# Antibody variants against an Hpt domain-containing protein from Nisaea

An arginine stands out on one helix of the Hpt domain-containing protein from Nisaea, a positive charge among several acidic residues and a few nonpolar ones. This surface is the target site for an antibody Fv. All structures and outcomes here come from a structure prediction model rather than from measurement, so real binding may differ.

Target sequence: MTDGDLRQAFLALRDEFLEICRGRIGVIERNWSEITSGSDDAKNPEALEFVKREAHTIAGTSGTYGYADVSKSAKELEVLCIRLMDQGVSDMDDAQKEELAAAVTSLLEESTRMFADPEIGTVPF

Starting Fv: VH: QVQLVQSGAEVKKPGASVKVSCKAFGYTFTSYLIHWVRQAPGQGLEWVGWIDPKSGYTRYAQKFQGRVTMTRDTSISTAYMELSRLRSDDTAVYYCARQDLTWIYPYFDYWGQGTMVTVSS VL: DIQMTQSPSSVSASVGDRVTIACQASQSISNYLNWYQQRPGKAPQLLIYKASTLHSGVPSRFSGSGSGTDFTLTINSLQPEDFATYYCQQLYLLPATFGGGTKLEIK

Predicted starting complex, target first:
Amino acid sequence: MTDGDLRQAFLALRDEFLEICRGRIGVIERNWSEITSGSDDAKNPEALEFVKREAHTIAGTSGTYGYADVSKSAKELEVLCIRLMDQGVSDMDDAQKEELAAAVTSLLEESTRMFADPEIGTVPF
Amino acid sequence: QVQLVQSGAEVKKPGASVKVSCKAFGYTFTSYLIHWVRQAPGQGLEWVGWIDPKSGYTRYAQKFQGRVTMTRDTSISTAYMELSRLRSDDTAVYYCARQDLTWIYPYFDYWGQGTMVTVSS
Amino acid sequence: DIQMTQSPSSVSASVGDRVTIACQASQSISNYLNWYQQRPGKAPQLLIYKASTLHSGVPSRFSGSGSGTDFTLTINSLQPEDFATYYCQQLYLLPATFGGGTKLEIK
Repeated sequence: MTDGDLRQAFLALRDEFLEICRGRIGVIERNWSEITSGSDDAKNPEALEFVKREAHTIAGTSGTYGYADVSKSAKELEVLCIRLMDQGVSDMDDAQKEELAAAVTSLLEESTRMFADPEIGTVPF
Repeated sequence: QVQLVQSGAEVKKPGASVKVSCKAFGYTFTSYLIHWVRQAPGQGLEWVGWIDPKSGYTRYAQKFQGRVTMTRDTSISTAYMELSRLRSDDTAVYYCARQDLTWIYPYFDYWGQGTMVTVSS
Repeated sequence: DIQMTQSPSSVSASVGDRVTIACQASQSISNYLNWYQQRPGKAPQLLIYKASTLHSGVPSRFSGSGSGTDFTLTINSLQPEDFATYYCQQLYLLPATFGGGTKLEIK
């Protein structure tokens, strides 16, 4: 197996990761929209759980393909979600809502940069 | 009010360089990619490249690699495209357009008014 | 590079007509297809994104459909302001590529 073969296999896995990751970010966008709409605060704990789960997976997988900023933003969002859920999601104040908005926005920006040019990641080959 | 305002028309000789500016108003400059797209007279649209205003990172279409340089000045919310070693087939209107980084689906929602660059001997 | 083929290259139509414009990608682009309208002497303007979603402020007489490789823009009940050139665009993979354009002219 040549170095060219290894690079092709790695890029194929990266492209699969990117396709799956688009879906994960979509879940975060939808659940964040539900939280910000304020249509049913009783559903906010469930929505935040979806955001946390997707952020956890993105944080754990994106670094493999050299997307350090995505991984960092996802980890920060996950940690924040855990803290807010432990506190009680109905107990978020306005400052915490702003902090959550900033963390979601950071992940969306970094993910969109990644999708705009997958080559901004680091490929070891 | 979101707006992209470009520098005025340029007339250049073959072999010269041109630098076009695109000043952004009414939004957070560093939250949007700036793309450059050109249109030769009577022709379609051709992507030149993009710049990320936050980092300064760029990507160029292969046919422009080595002749185009995209920069920005975040203090005045302005992006620049410089094209060197101009030839007659570089005659076109050059547009800047933005892409929202806080939204994962890519589209160009606002465009500059365009800058006509004419290259004639 | 992904090639985008638009047809027809031009259409003559009257106010009130229904017009259909086709766009075909050289490989699957899922729903990563945008439509732009360009009036003479003006910059392009976003019309439709995600194949079928109207951009804010776009009249409901515009609609888009398709996925994969085959996409359609439909204008119902043509208005005088609709006489322009229409471009499809993929932004699924770099480089971003556009169709050759469809010029819609008044008859």

Numbering is sequential along each chain and follows no antibody scheme. In the starting model, the arginine, target Arg113, forms a salt bridge with heavy-chain Asp52 and lies against heavy-chain Leu101. Heavy-chain Trp50 and light-chain Leu94 cover target Ala116 and Asp117, while heavy-chain Ile104 meets target Ile25, Glu29 and Phe115.

Each mutant carries one swap and is compared with the incumbent, the best design up to that point.

## Heavy-chain Asp52 to Glu

With Asp52 to Glu in place, the binder is predicted to fall far behind the incumbent. Asp52, in CDR-H2, rests against target Arg113 and pairs with its charge, whereas the mutant has no reliably modelled pose. Glutamate keeps the charge but adds a methylene, which suggests that the salt bridge depends on reach as well as charge. Asp52 stays.

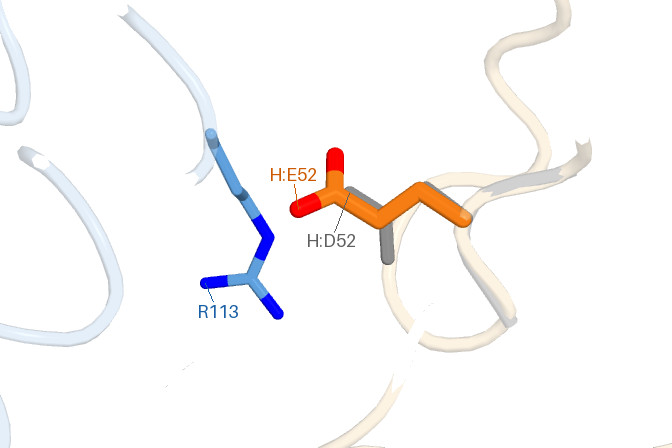
Heavy-chain Asp52 to Glu is overlaid on the incumbent's pose beside target Arg113, with the old side chain gray, the new one orange and the target residue blue. Dashes in these pictures mark polar contacts in a single prediction; the text goes by what most predictions agree on, which may be fewer bonds.

## Heavy-chain Thr30 to Ile

At a glance, Thr30 to Ile seems neutral for predicted binding. Both side chains only graze target Arg113 from CDR-H1, so trading a hydroxyl for more hydrocarbon probably matters little at this edge of the interface. Heavy-chain Thr102 gains a contact with target Thr105, with no evident benefit. The swap is not carried forward.

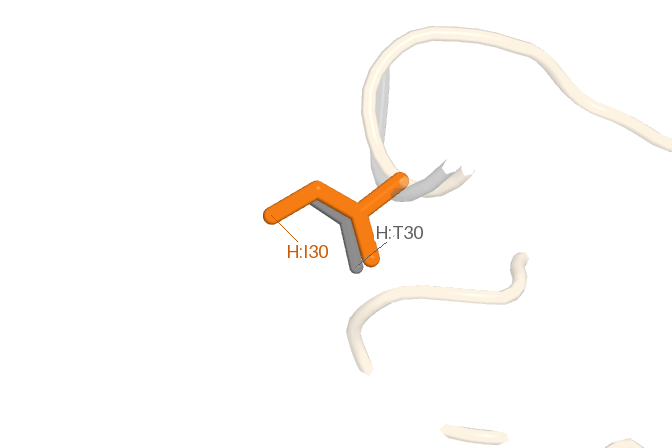
Heavy-chain Thr30 to Ile is shown with no target residue near enough to draw.

## Heavy-chain Leu101 to Gln

The computed verdict on Leu101 to Gln: probably a far worse binder. Leu101, in CDR-H3, nestles among target Glu109, Thr112 and Arg113 and makes a backbone hydrogen bond to Thr112. With glutamine, the model cannot place the antibody with confidence. The carbon-rich parts of these polar target side chains likely form a greasy seat that suits leucine better than an amide. Leu101 stays.

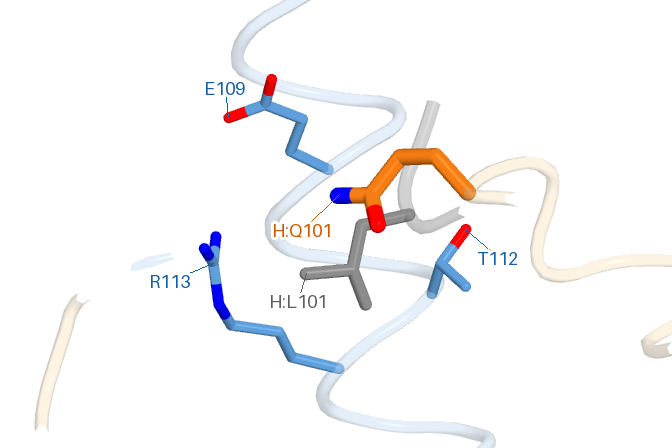
Heavy-chain Leu101 to Gln is overlaid on the incumbent's pose, with target Glu109, Thr112 and Arg113.

## Heavy-chain Ser55 to Arg

Taken on its own, Ser55 to Arg appears to favor binding in the model. The serine, in CDR-H2, has no consistent contact with the target. Arginine reaches far enough to form salt bridges with target Asp69 and Glu110, and it lies along target Arg113. That brings two positive charges close together, but the two acidic partners plausibly more than offset the repulsion. This mutant becomes the incumbent.

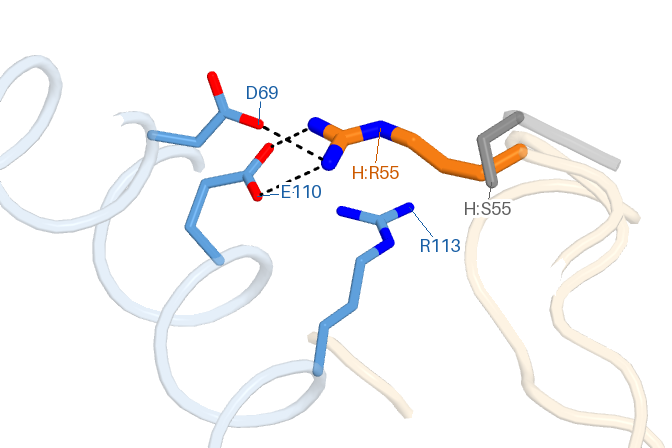
Heavy-chain Ser55 to Arg is shown with target Asp69, Glu110 and Arg113.

## Light-chain Leu94 to Pro

With Leu94 to Pro in place, the binder is predicted to outperform the incumbent by a wide margin. In the incumbent's model, this CDR-L3 leucine only brushes target Ala116. Proline instead sits against target Pro118. Two proline rings can make a compact nonpolar contact, and proline's restricted backbone may also hold the loop in a suitable shape. Light-chain Pro94 is carried forward with heavy-chain Arg55.

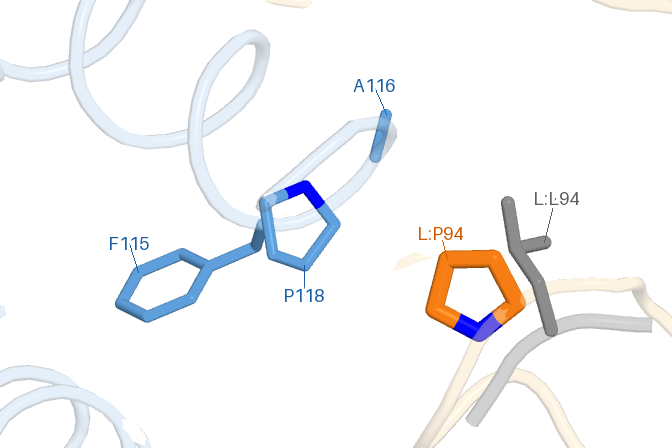
Light-chain Leu94 to Pro is shown with target Phe115, Ala116 and Pro118.

## Light-chain Pro94 to Ala

A quick look at Pro94 to Ala suggests that it hurts predicted binding. The close fit against target Pro118 gives way to glancing contacts with target Phe115, Ala116 and Pro118. Alanine is also small and nonpolar, but it probably offers too little surface and too little backbone restraint to replace the ring. Pro94 stays.

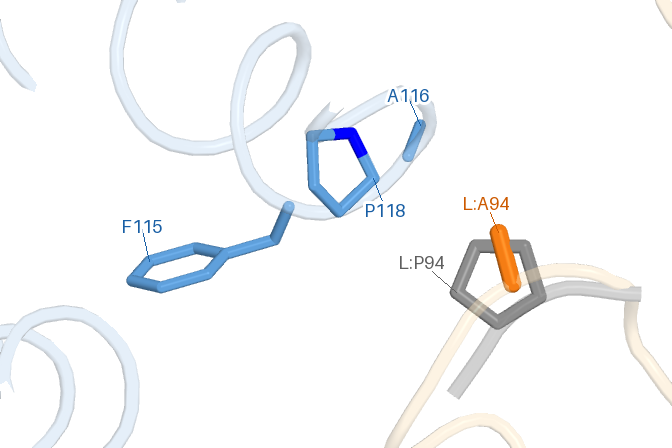
Light-chain Pro94 to Ala is shown with target Phe115, Ala116 and Pro118.

## Light-chain Pro94 to Lys

The prediction for Pro94 to Lys: probably a much worse binder. Lysine gives up the packing against target Pro118 and merely skims target Ala116, Asp117 and Pro118. Elsewhere, heavy-chain Ser31 gains a hydrogen bond to target Glu109, and heavy-chain Ile104 loses contact with target Ser111. The lysine forms no salt bridge with the nearby aspartate, so it likely adds flexibility and charge for no return. The incumbent is unchanged.

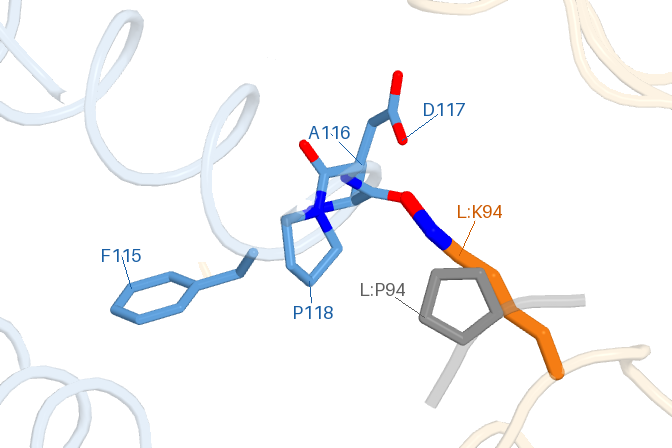
Light-chain Pro94 to Lys is shown with target Phe115, Ala116, Asp117 and Pro118.

## Heavy-chain Leu101 to Tyr

By itself, Leu101 to Tyr appears to disfavor modelled binding strongly. The incumbent's leucine lies against target Thr112 and Arg113 and keeps its backbone hydrogen bond to Thr112. The tyrosine mutant yields no trustworthy pose. Its rigid ring and hydroxyl may be too much for a space that fits leucine, although there are no dependable contacts to confirm this. The swap is dropped.

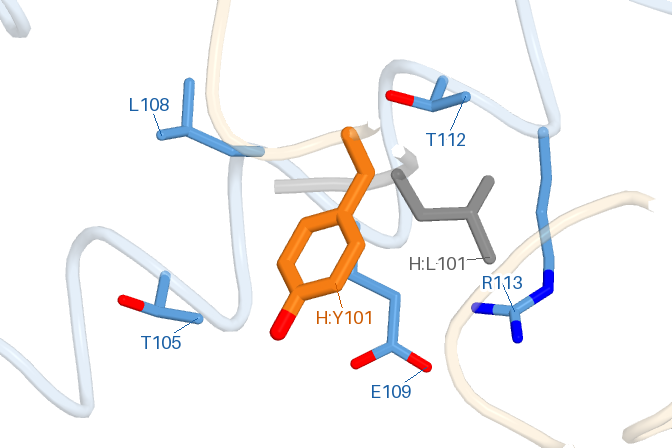
Heavy-chain Leu101 to Tyr is shown with target Thr105, Leu108, Glu109, Thr112 and Arg113.

## Heavy-chain Leu101 to Val

With Leu101 to Val in place, the binder is expected to underperform the incumbent by a long way. Valine keeps the packing and backbone hydrogen bond at target Thr112, and adds packing and a backbone-to-backbone hydrogen bond at target Glu109, but it no longer rests on target Arg113. Heavy-chain Arg55 also stops packing against that arginine, while heavy-chain Asp52 and Lys54 settle against it. Heavy-chain Ile104 loses contact with target Ser111.

These mixed changes do not readily explain so large a drop. One possibility is that the shorter, beta-branched side chain disturbs the fit around target Arg113. Leu101 stays.

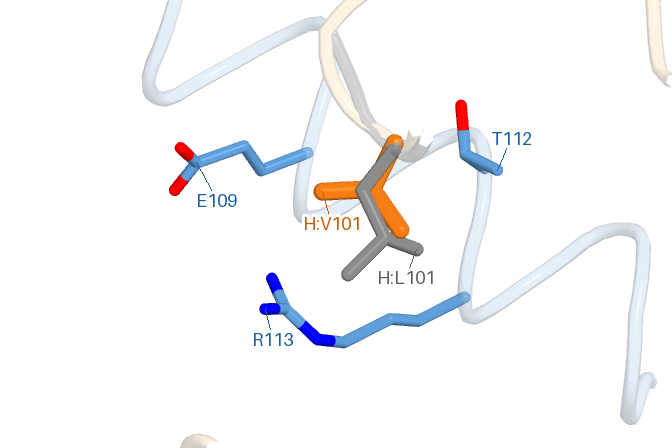
Heavy-chain Leu101 to Val is shown with target Glu109, Thr112 and Arg113.

## Heavy-chain Leu33 to Pro

On a quick pass, Leu33 to Pro seems to hurt predicted binding severely. Leu33, in CDR-H1, makes only faint contact with target Ala116, yet the mutant cannot be placed confidently on the target. So small a contact is unlikely to account for this. Proline lacks a backbone amide hydrogen and may distort the strand that supports the loop. The swap is not kept.

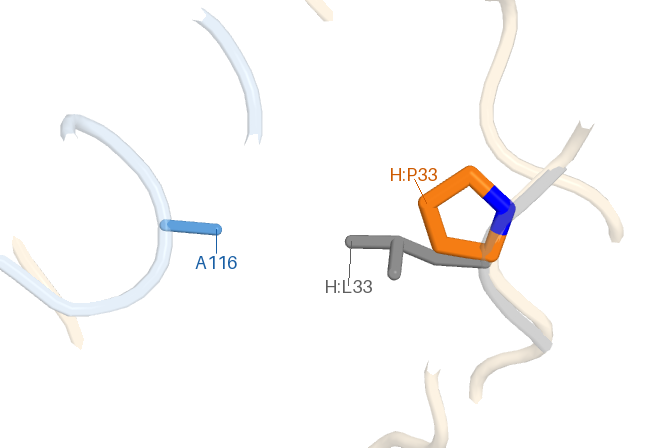
Heavy-chain Leu33 to Pro is overlaid on the incumbent's pose, with target Ala116.

## Heavy-chain Thr102 to Arg

The computed verdict on Thr102 to Arg: probably a better binder. At this CDR-H3 position, both residues lie against target Thr105 and Glu109, and the neighboring heavy-chain Trp103 gains packing against target Glu29. No new salt bridge appears. The benefit may come from the longer side chain, from general attraction to an acidic surface, or from a small shift in the loop. This mutant becomes the incumbent.

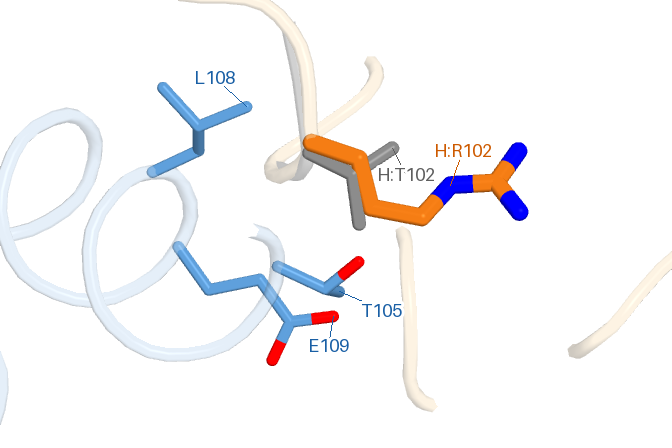
Heavy-chain Thr102 to Arg is shown with target Thr105, Leu108 and Glu109.

## Heavy-chain Lys54 to His

Taken alone, Lys54 to His appears to disfavor binding in the model. Lys54, in CDR-H2, lightly touches target Glu109 and Arg113, and histidine keeps only the touch on Arg113. Such slight contacts explain little, though a mostly neutral histidine may give up some longer-range attraction to the target's glutamates. Lys54 stays.

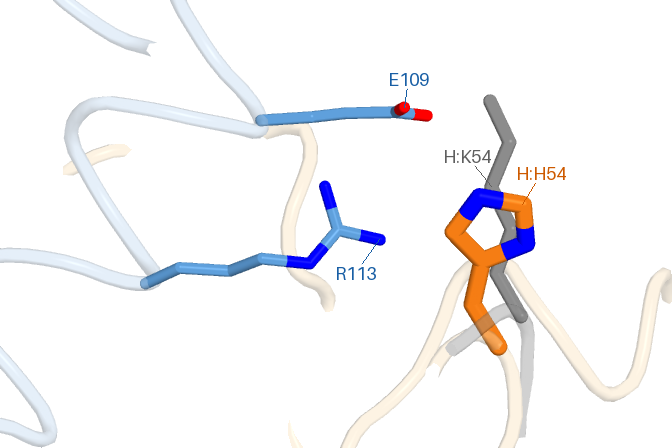
Heavy-chain Lys54 to His is shown with target Glu109 and Arg113.

## Heavy-chain Asp52 to His

With Asp52 to His in place, the binder is predicted to trail far behind the incumbent. The swap removes the carboxylate that forms the salt bridge with target Arg113, and the model settles on no convincing pose. Read alongside the glutamate mutant, this suggests that the position needs both a negative charge and a short side chain. Asp52 stays.

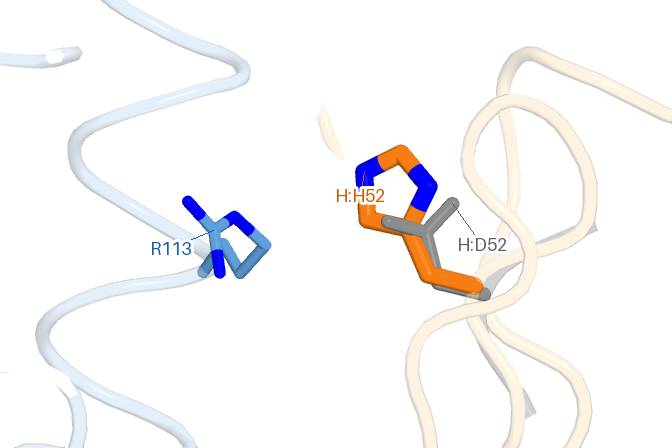
Heavy-chain Asp52 to His is shown with target Arg113.

## Heavy-chain Arg55 to Ala

In brief, Arg55 to Ala seems to weaken predicted binding greatly. Alanine makes no lasting contact, so the salt bridges with target Asp69 and Glu110 disappear, along with the packing against target Arg113. CDR-H3 also loosens: heavy-chain Leu101 loses contact with target Glu109, and target Glu29 loses both the packing of heavy-chain Trp103 and the backbone hydrogen bond from heavy-chain Ile104. Arg55 may therefore steady the interface beyond its own loop, and it stays.

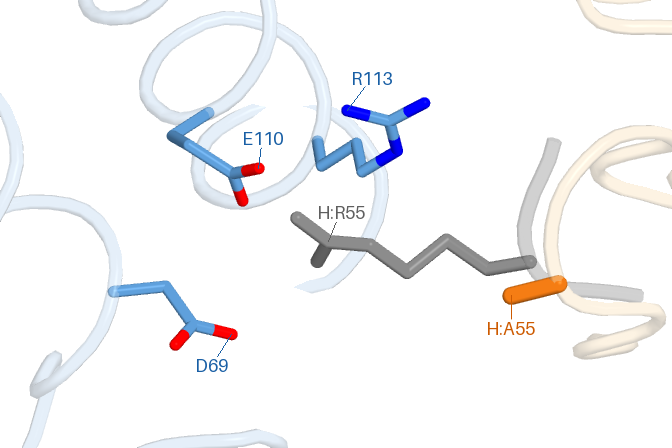
Heavy-chain Arg55 to Ala is shown with target Asp69, Glu110 and Arg113.

## Heavy-chain Ser55 to Arg and Thr102 to Arg with light-chain Leu94 to Pro

The best design overall carries these three swaps. It is predicted to bind far better than the starting Fv, and its interface is modelled with confidence.

Final Fv: VH: QVQLVQSGAEVKKPGASVKVSCKAFGYTFTSYLIHWVRQAPGQGLEWVGWIDPKRGYTRYAQKFQGRVTMTRDTSISTAYMELSRLRSDDTAVYYCARQDLRWIYPYFDYWGQGTMVTVSS VL: DIQMTQSPSSVSASVGDRVTIACQASQSISNYLNWYQQRPGKAPQLLIYKASTLHSGVPSRFSGSGSGTDFTLTINSLQPEDFATYYCQQLYLPPATFGGGTKLEIK

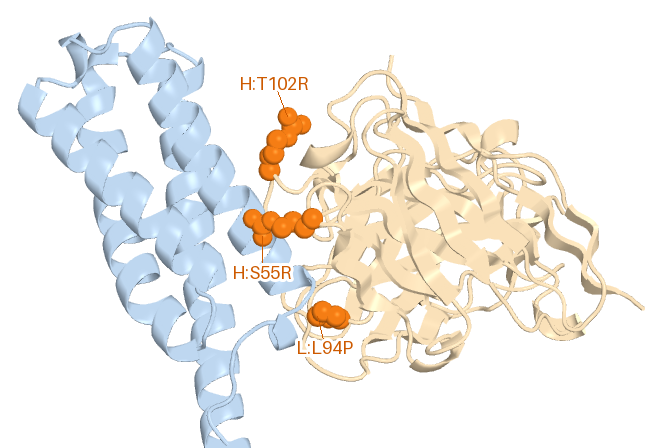
The whole final complex shows the target in pale blue and the binder in pale orange, with the side chains that differ from the start as orange spheres.

## What this target wants from a binder

The predictions favor a close fit around target Arg113. Heavy-chain position 52 calls for a short acid to pair with it, and heavy-chain position 101 for a leucine to lie against it and target Thr112. At heavy-chain position 55, a long, positive arginine reaches target Asp69 and Glu110, which serine and alanine do not. The predictions also favor arginine over threonine at heavy-chain position 102, and a compact, rigid proline at light-chain position 94, facing target Pro118.

Other contacts complete the modelled interface, though no swap tests them. Heavy-chain Trp50 and Arg59 meet target Asp117, heavy-chain Trp103 and Ile104 cover the area around target Glu29, and light-chain Tyr32 and Tyr92 lie against target Arg22.

On the heavy chain, the predictions argue against lengthening or neutralizing Asp52, and against making Leu101 polar, aromatic or shorter. They also disfavor proline at position 33 and histidine at position 54. At light-chain position 94, leucine, alanine and lysine all fall short of proline. Around target Arg113, even conservative swaps such as Asp to Glu or Leu to Val carry a large predicted cost, so side-chain length and shape deserve as much attention as chemical class.